Q: How does a binder grip a surface where greasy side chains lie among acidic ones, across a strand, a helix and nearby loops? That is the problem posed by this ACT-like domain of a plant bHLH transcription factor.

Target: MQVSVSSVELEKKRGFRINVSMEKSQPELLTSVLEAFEELGLDVLDADVSCADDTAFRLEALGSSQSEAAERSVDEQMVRHAVLQAIKKCMDGSSI

Starting nanobody, numbered sequentially: QVQLVESVGGLVQPGDSLRLSCAASGPTSNILVMAWFRQVPGKEREFVSHIRYNGKTYYADSVEGRFTISRDSAKRTVYLQMNTLAPEDTAAYYCAATHKLRHYFTEPEDYDSWGQGTLVTVSS

Structure prediction before any mutation:
Amino acid sequence: MQVSVSSVELEKKRGFRINVSMEKSQPELLTSVLEAFEELGLDVLDADVSCADDTAFRLEALGSSQSEAAERSVDEQMVRHAVLQAIKKCMDGSSI
Amino acid sequence: QVQLVESVGGLVQPGDSLRLSCAASGPTSNILVMAWFRQVPGKEREFVSHIRYNGKTYYADSVEGRFTISRDSAKRTVYLQMNTLAPEDTAAYYCAATHKLRHYFTEPEDYDSWGQGTLVTVSS
């Protein structure tokens, strides 16, 4: 399992690019990851699932802050944590 | 492979309503956008509406306010409620789906999977 997050500048807004790579996909993994991203106050601008089969999972997504509050309060560590929590919930069901 | 099956269309009068449905089957967990297009014979497919994974909807100007796209994600079914139909709405209506979300998805090339189409005729 690999999760990377980087900051990007998107038309004068702070944004983030995430890359998620897993050898085994889960049915709700895609929507759970993107919803976690949105719950931080980010809009998903682009997303691409490069593995069409349900065996492996590879997602690249790009998002930008929706508001000044999200722009001031969200950083790479928070994004990474939210994505990792979403993945853990999908893998474990009722995790931890 | 994702398979899409539209409901039967119909023949209606101007001002009538009609609801189309499109059921998705197969590996549907990675669908990011579902859409409706329409085509008049001899013309290219025209964007009608789409709904994103998060429920946000978009409409062509010609149908906004009259048509509503919705989804039952439990059954992987998308609907198109068409109100106040006019003769210019006569077309074959196609359901589409894709694994991508990039720019405004108004072009047929943006979609990976397509239904067979269903005919809606609004008498003149």
């Amino acid at each position: 399992m690999q999760v990377s997050v980087s900051s990007v500048e998107l038309e004068k807004k702070r944004g983030f690019r995430i890359n998620v790579s897993m050898e085994k996909s889960q049915p709700e993994l895609l929507t759970s990851v993107l919803e976690a991203f949105e719950e931080l106050g980010l809009d998903v601008l682009d997303a691409d699932v490069s593995c069409a089969d349900d065996t492996a999972f590879r997602l690249e997504a790009l998002g930008s802050s929706q508001s000044e509050a999200a722009e001031r309060s969200v950083d790479e560590q928070m994004v990474r944590h939210a994505v990792l929590q979403a993945i853990k919930k999908c893998m474990d069901g009722s995790s931890i | 492979q994702v398979q899409l099956v539209e409901s039967v269309g119909g023949l209606v009068q101007p001002g009538d309503s009609l609801r189309l449905s499109c059921a998705a089957s197969g590996p549907t967990s990675n669908i990011l956008v579902m859409a409706w297009f329409r085509q008049v014979p001899g013309k290219e497919r025209e964007f009608v509406s789409h709904i994103r994974y998060n429920g946000k909807t978009y409409y062509a100007d010609s149908v906004e306010g009259r048509f509503t796209i919705s989804r039952d994600s439990a059954k992987r079914t998308v609907y198109l409620q068409m109100n106040t139909l006019a003769p210019e709405d006569t077309a074959a209506y196609y359901c589409a789906a894709t694994h991508k979300l990039r720019h405004y998805f108004t072009e047929p090339e943006d979609y990976d999977s397509w239904g067979q189409g269903t005919l809606v005729t609004v008498s003149s």

A: It must cover the hydrophobic groups without stranding charges away from water. All structures and binding outcomes here are computed, not measured.

Initially, binder Leu32 rests on target Leu30 and Ala47, while binder Tyr53 and Asn54 hydrogen-bond to the helix's Glu38. Binder Leu101 pairs backbones with target Ala47, and Arg102 forms a salt bridge with target Asp48. Each step modifies the template, the best design so far.

Q: Binder Ser29 hydrogen-bonds to target Asp54, Asn30 packs against target Val49, and His99 grazes the strand. Does S29R+N30G+H99Y compromise predicted binding?

A: No, it improves it, and becomes the template. Arg29 forms a salt bridge with target Asp54 and lies against target Gln26 and Pro27. Tyr99 packs and pairs backbones with target Val49, which Gly30 only brushes. Either gain could help, but no substitution is isolated.

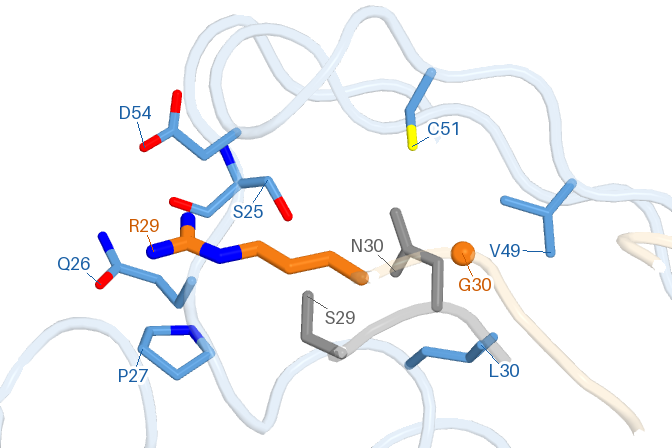
S29R+N30G near target Gln26, Val49 and Asp54, with old side chains gray, new ones orange and target residues blue. In every panel, a dashed line is a polar contact in that particular model; the discussion ignores those that don't recur across predictions.

Q: Binder Gly26 has no steady contact, Pro27 touches target Asp53, and Asn54 bonds to target Glu38. Would you expect G26I+P27N+N54H to loosen the hold?

A: Yes, the predicted hold loosens greatly, with no reliable placement. Altered CDR1 shape or a lost Glu38 bond could be responsible.

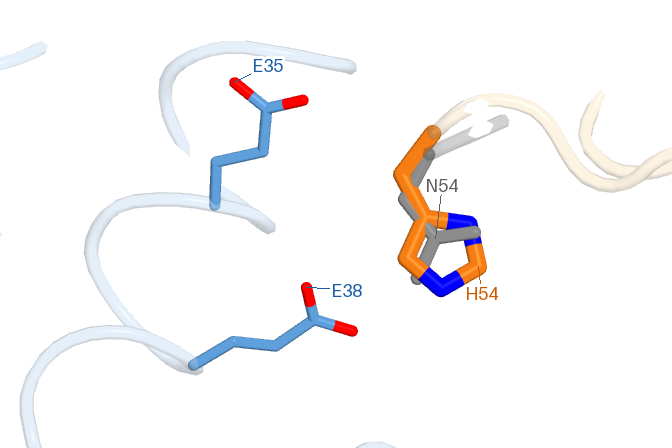
N54H overlaid on the template's pose, near target Glu35 and Glu38.

Q: Binder Gly30 brushes target Leu30, Val49 and Cys51; Leu32 packs against target Leu30, Ala47 and Val49. What would you anticipate from G30P+L32D?

A: A steep predicted decline, without a trustworthy pose. Burying aspartate in a greasy patch is probably costly, and proline may also distort the loop.

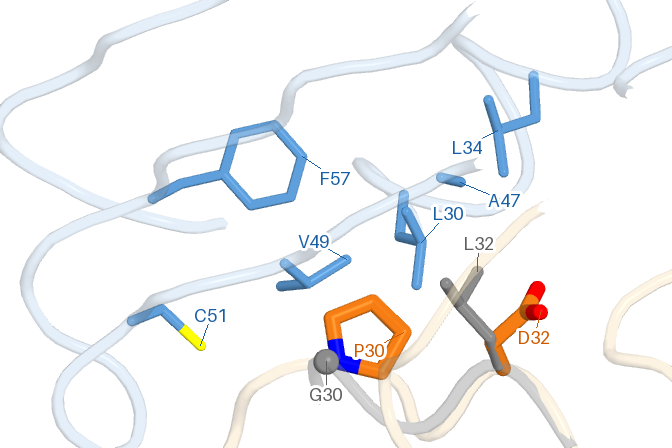
G30P+L32D overlaid on the template's pose, near target Leu30, Ala47 and Val49.

Q: Binder Arg29 pairs with target Asp54, while Gly30 grazes and Tyr99 grips target Val49. Would R29D+G30L+Y99N be a step backward?

A: Yes, predicted binding worsens sharply and the docking becomes uncertain. Asp29 would face an acidic loop, Leu30 may crowd the interface, and Asn99 offers less packing surface.

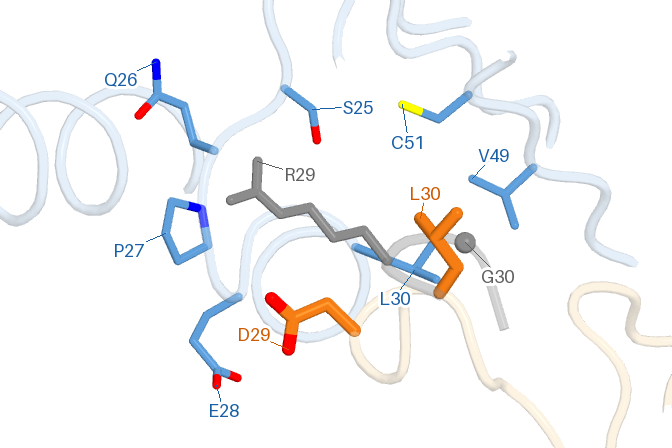
R29D+G30L near target Gln26, Glu28, Leu30 and Val49.

Q: Binder His103 skims target Leu45, and Asp110 has no steady contact. Does H103P+D110E compromise binding?

A: No, it is a predicted improvement, and both carry forward. Pro103 skims target Leu45 and Asp46; Glu110 makes no lasting contact. Binder Pro27 gains packing, and Arg29 a backbone hydrogen bond, with target Asp54. Proline might stiffen CDR3, though its contribution isn't separable.

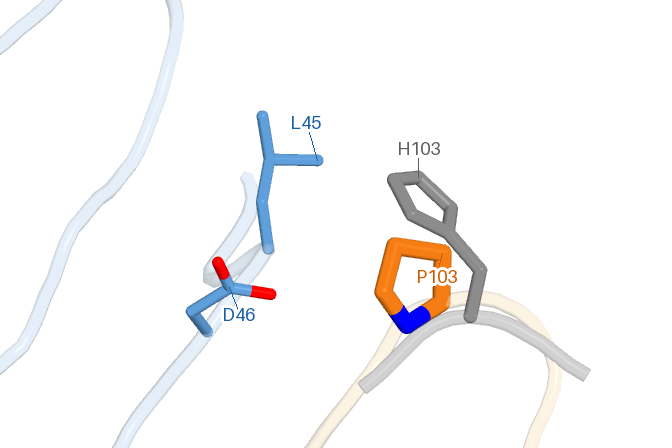
H103P beside target Leu45 and Asp46.

Q: Binder Arg102 bonds to target Ala47's backbone and pairs with target Asp48. Would you expect R102H to loosen the hold?

A: Yes, it loosens in the prediction. His102 only grazes target Leu45 and Asp46. Shorter and mostly neutral, histidine apparently cannot replace arginine's reach and charge.

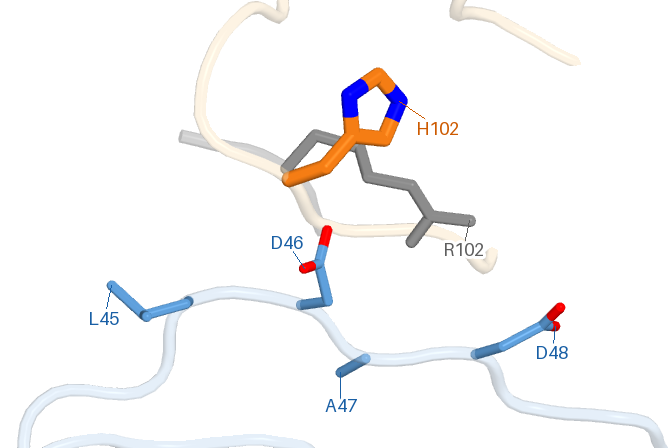
R102H beside target Leu45 through Asp48.

Q: Binder Leu32 sits against target Leu30, Ala47 and Val49. What would you anticipate from L32Y?

A: A large computed decline, with no dependable pose. The patch probably suits a compact aliphatic group, leaving little room for a hydroxyl-bearing ring.

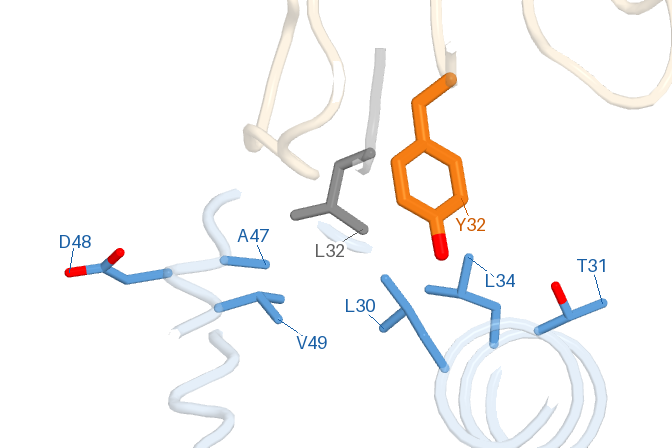
L32Y among target Leu30, Leu34, Ala47 and Val49.

Q: Binder Ile31 brushes target Leu30; Lys100 brushes target Ala47 and Asp48, both of which Arg102 engages. Would I31V+K100S+R102H be a step backward?

A: Yes, modelled binding worsens. Val31 still brushes target Leu30, Ser100 hydrogen-bonds to target Asp48, and His102 to both Asp46 and Asp48. These bonds seemingly don't compensate for removing two positive charges.

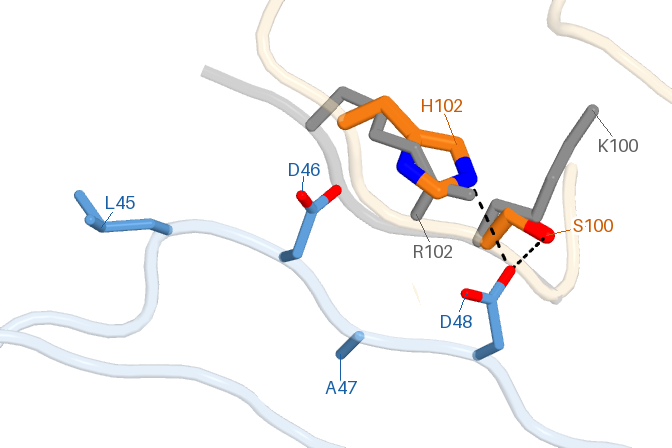
K100S+R102H near target Asp46 and Asp48.

Q: Binder Pro27 rests on target Asp54. Does P27M compromise binding?

A: Yes, by the prediction. Met27 reaches target Cys51, Ala52 and Asp53, but binder Arg29 loses its packing and backbone bond with Asp54. Proline may position its neighbor.

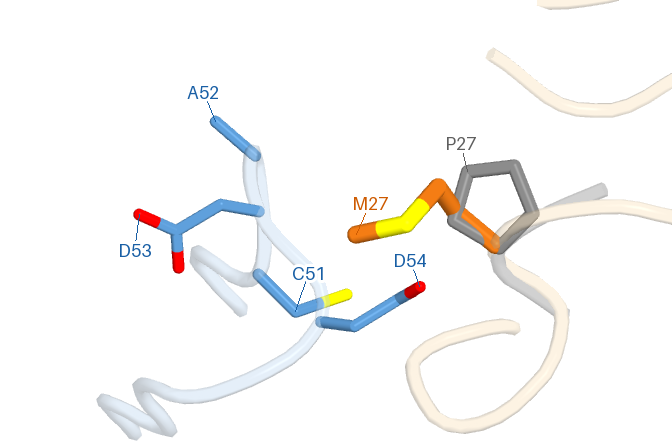
P27M beside target Cys51 through Asp54.

Q: Would you expect P27L, replacing that same proline against target Asp54, to loosen the hold?

A: Yes, the computed hold loosens. Leu27 touches target Asp53 and binder Tyr99 gains target Cys51, yet Arg29 suffers the same losses. Loop shape seems to outweigh added hydrophobic contact.

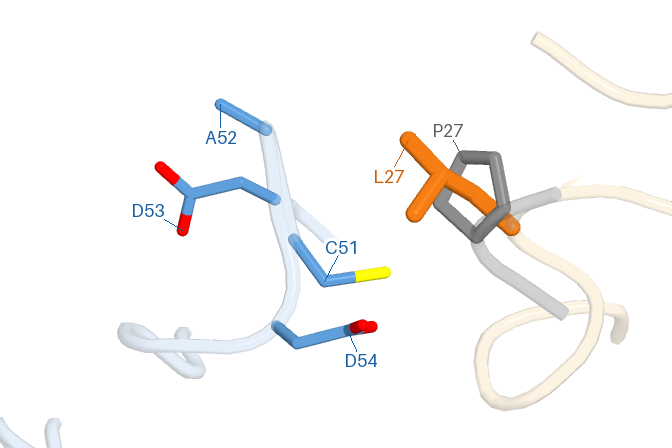
P27L beside target Cys51 through Asp54.

Q: Binder Tyr58 has no steady contact, Lys100 grazes target Ala47 and Asp48, and Arg102 bonds to both. What would you anticipate from Y58N+K100S+R102H?

A: A predicted decline. Asn58 finds no partner, Ser100 bonds to target Asp48, and His102 to target Asp46. The missing salt bridge is again a plausible cause.

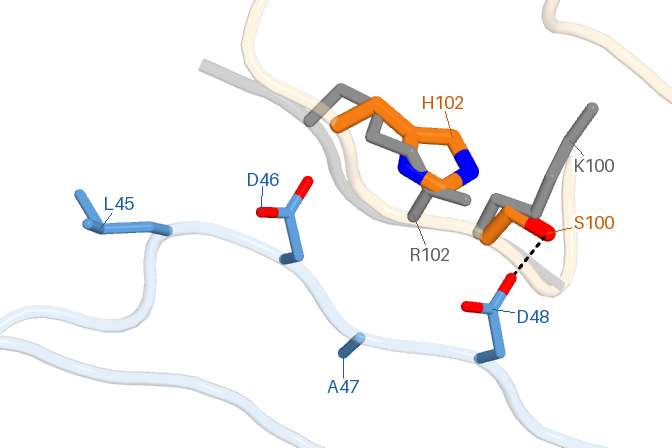
K100S+R102H alongside target Leu45 through Asp48.

Q: Binder Lys100 only lightly touches target Ala47 and Asp48. Would K100I be a step backward?

A: Yes, predicted binding worsens. Ile100 touches just as lightly, but binder Arg102 loses its salt bridge to Asp48, suggesting an indirect effect on CDR3.

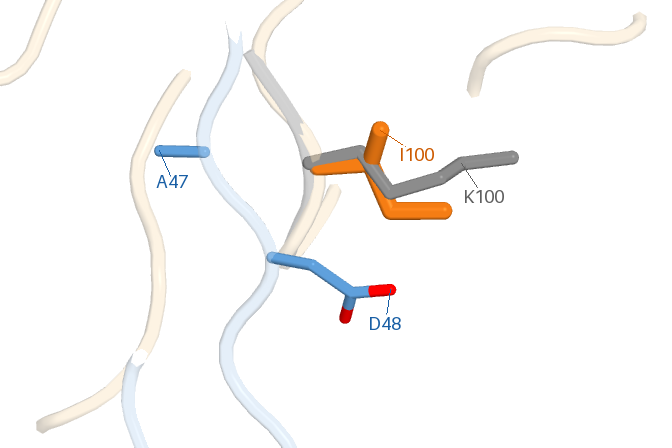
K100I near target Ala47 and Asp48.

Q: Binder Gly30 now skims target Leu30, Val49 and Asp54. Does G30R compromise binding?

A: Yes, severely in the prediction, leaving no credible pose. The starting asparagine fits here, so glycine isn't obligatory, but arginine is probably too bulky.

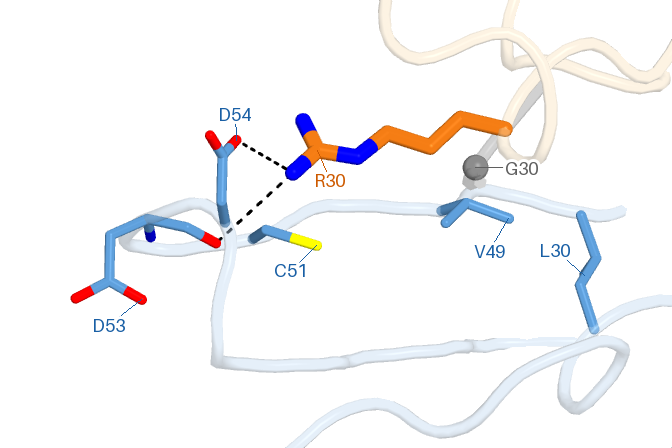
G30R near target Leu30, Val49 and Asp54.

Q: Binder Tyr99 holds target Val49, and Arg102 holds target Ala47 and Asp48. Would you expect Y99M+R102E to loosen the grip?

A: Yes, the modelled grip loosens greatly. Met99 keeps the backbone bond but loses the packing, while Glu102 merely brushes target Leu45 and Asp46. Repulsion from the strand's aspartates likely contributes.

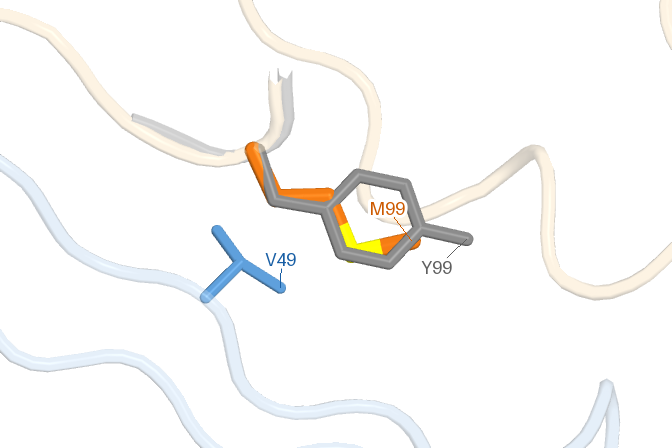
Y99M beside target Val49.

Q: Binder Thr28 grazes target Asp54. What would you anticipate from T28A?

A: A computed decline. Ala28's backbone bonds to target Asp54, while binder Pro27 stops packing there. The contacts offer no clear explanation.

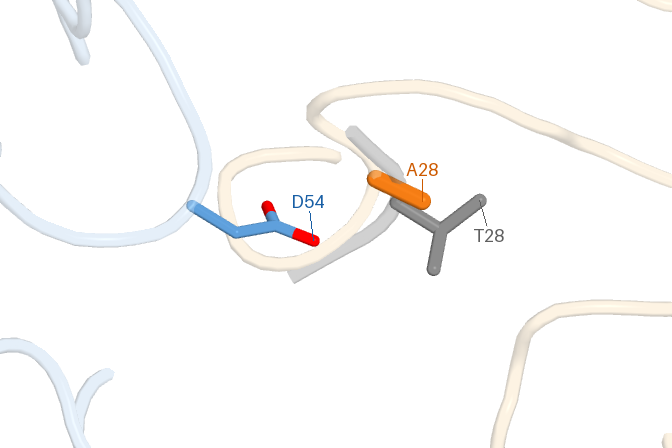
T28A beside target Asp54.

Q: Binder Phe105 has no steady target contact. Would F105N be a step backward?

A: No, a predicted step forward, and it joins the template. Asn105 also lacks a steady partner, so contacts don't explain the gain. Binder Pro27 leaves target Asp54 here too, suggesting that contact is dispensable.

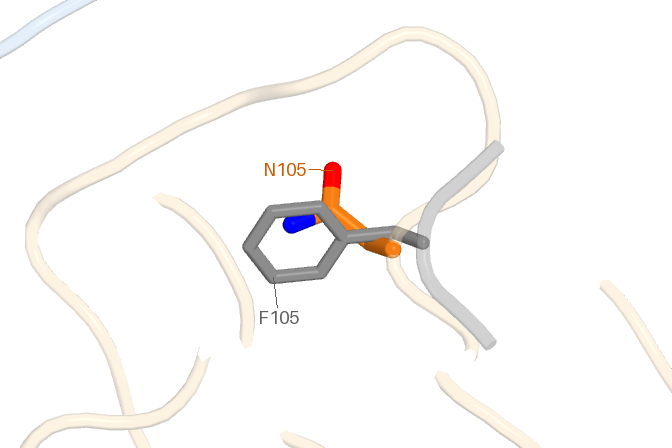
F105N, with no target residue close enough to draw.

Q: Binder Leu101 packs against target Val44 and Ala47, and Arg102 bonds to target Ala47 and Asp48. Does L101F+R102K compromise binding?

A: Yes, the predicted loss is large. Phe101 keeps Val44 and the backbone pairing but stops packing against Ala47. Lys102 pairs with target Asp46 instead, losing both of arginine's bonds. Geometry probably matters alongside charge, though either substitution could dominate.

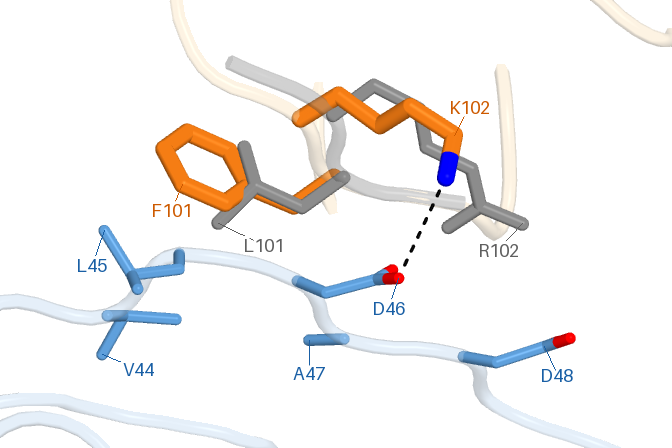
L101F+R102K along target Val44 through Asp48.

Q: Which design comes out best overall?

A: The one carrying S29R+N30G+H99Y+H103P+F105N+D110E. It is predicted to bind far better than the start, with a confidently modelled interface.

Final sequence: QVQLVESVGGLVQPGDSLRLSCAASGPTRGILVMAWFRQVPGKEREFVSHIRYNGKTYYADSVEGRFTISRDSAKRTVYLQMNTLAPEDTAAYYCAATYKLRPYNTEPEEYDSWGQGTLVTVSS

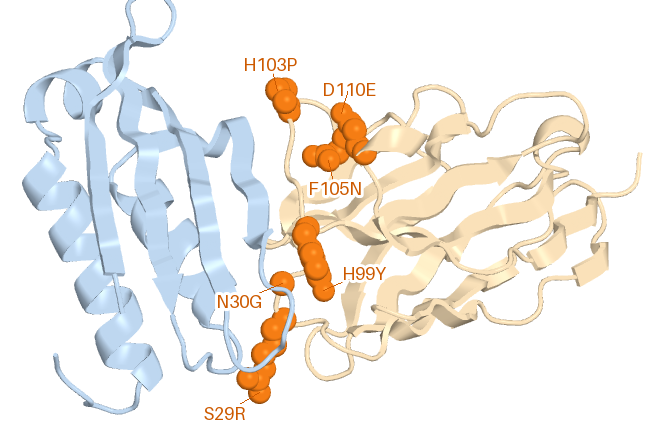
The final complex, target pale blue and binder pale orange, with side chains differing from the start as orange spheres.

Q: What does this target want from a binder?

A: The predictions favor backbone pairing with target Val49 and Ala47, through binder Tyr99 and Leu101, whose side chains also pack against the strand. They favor a compact hydrophobe, Leu32, on the greasy patch, and arginines at binder positions 29 and 102, facing target Asp54 and Asp48. Binder Tyr53 and Asn54 supply hydrogen bonds to target Glu38, although neither is varied alone.

They also favor keeping binder Pro27, Thr28 and Lys100, which may support their neighbors, and a small residue at position 30. They disfavor bulk at binder positions 30 and 32, acids facing the greasy patch or the target's aspartates, and trading Arg102's salt bridge for neutral hydrogen bonds.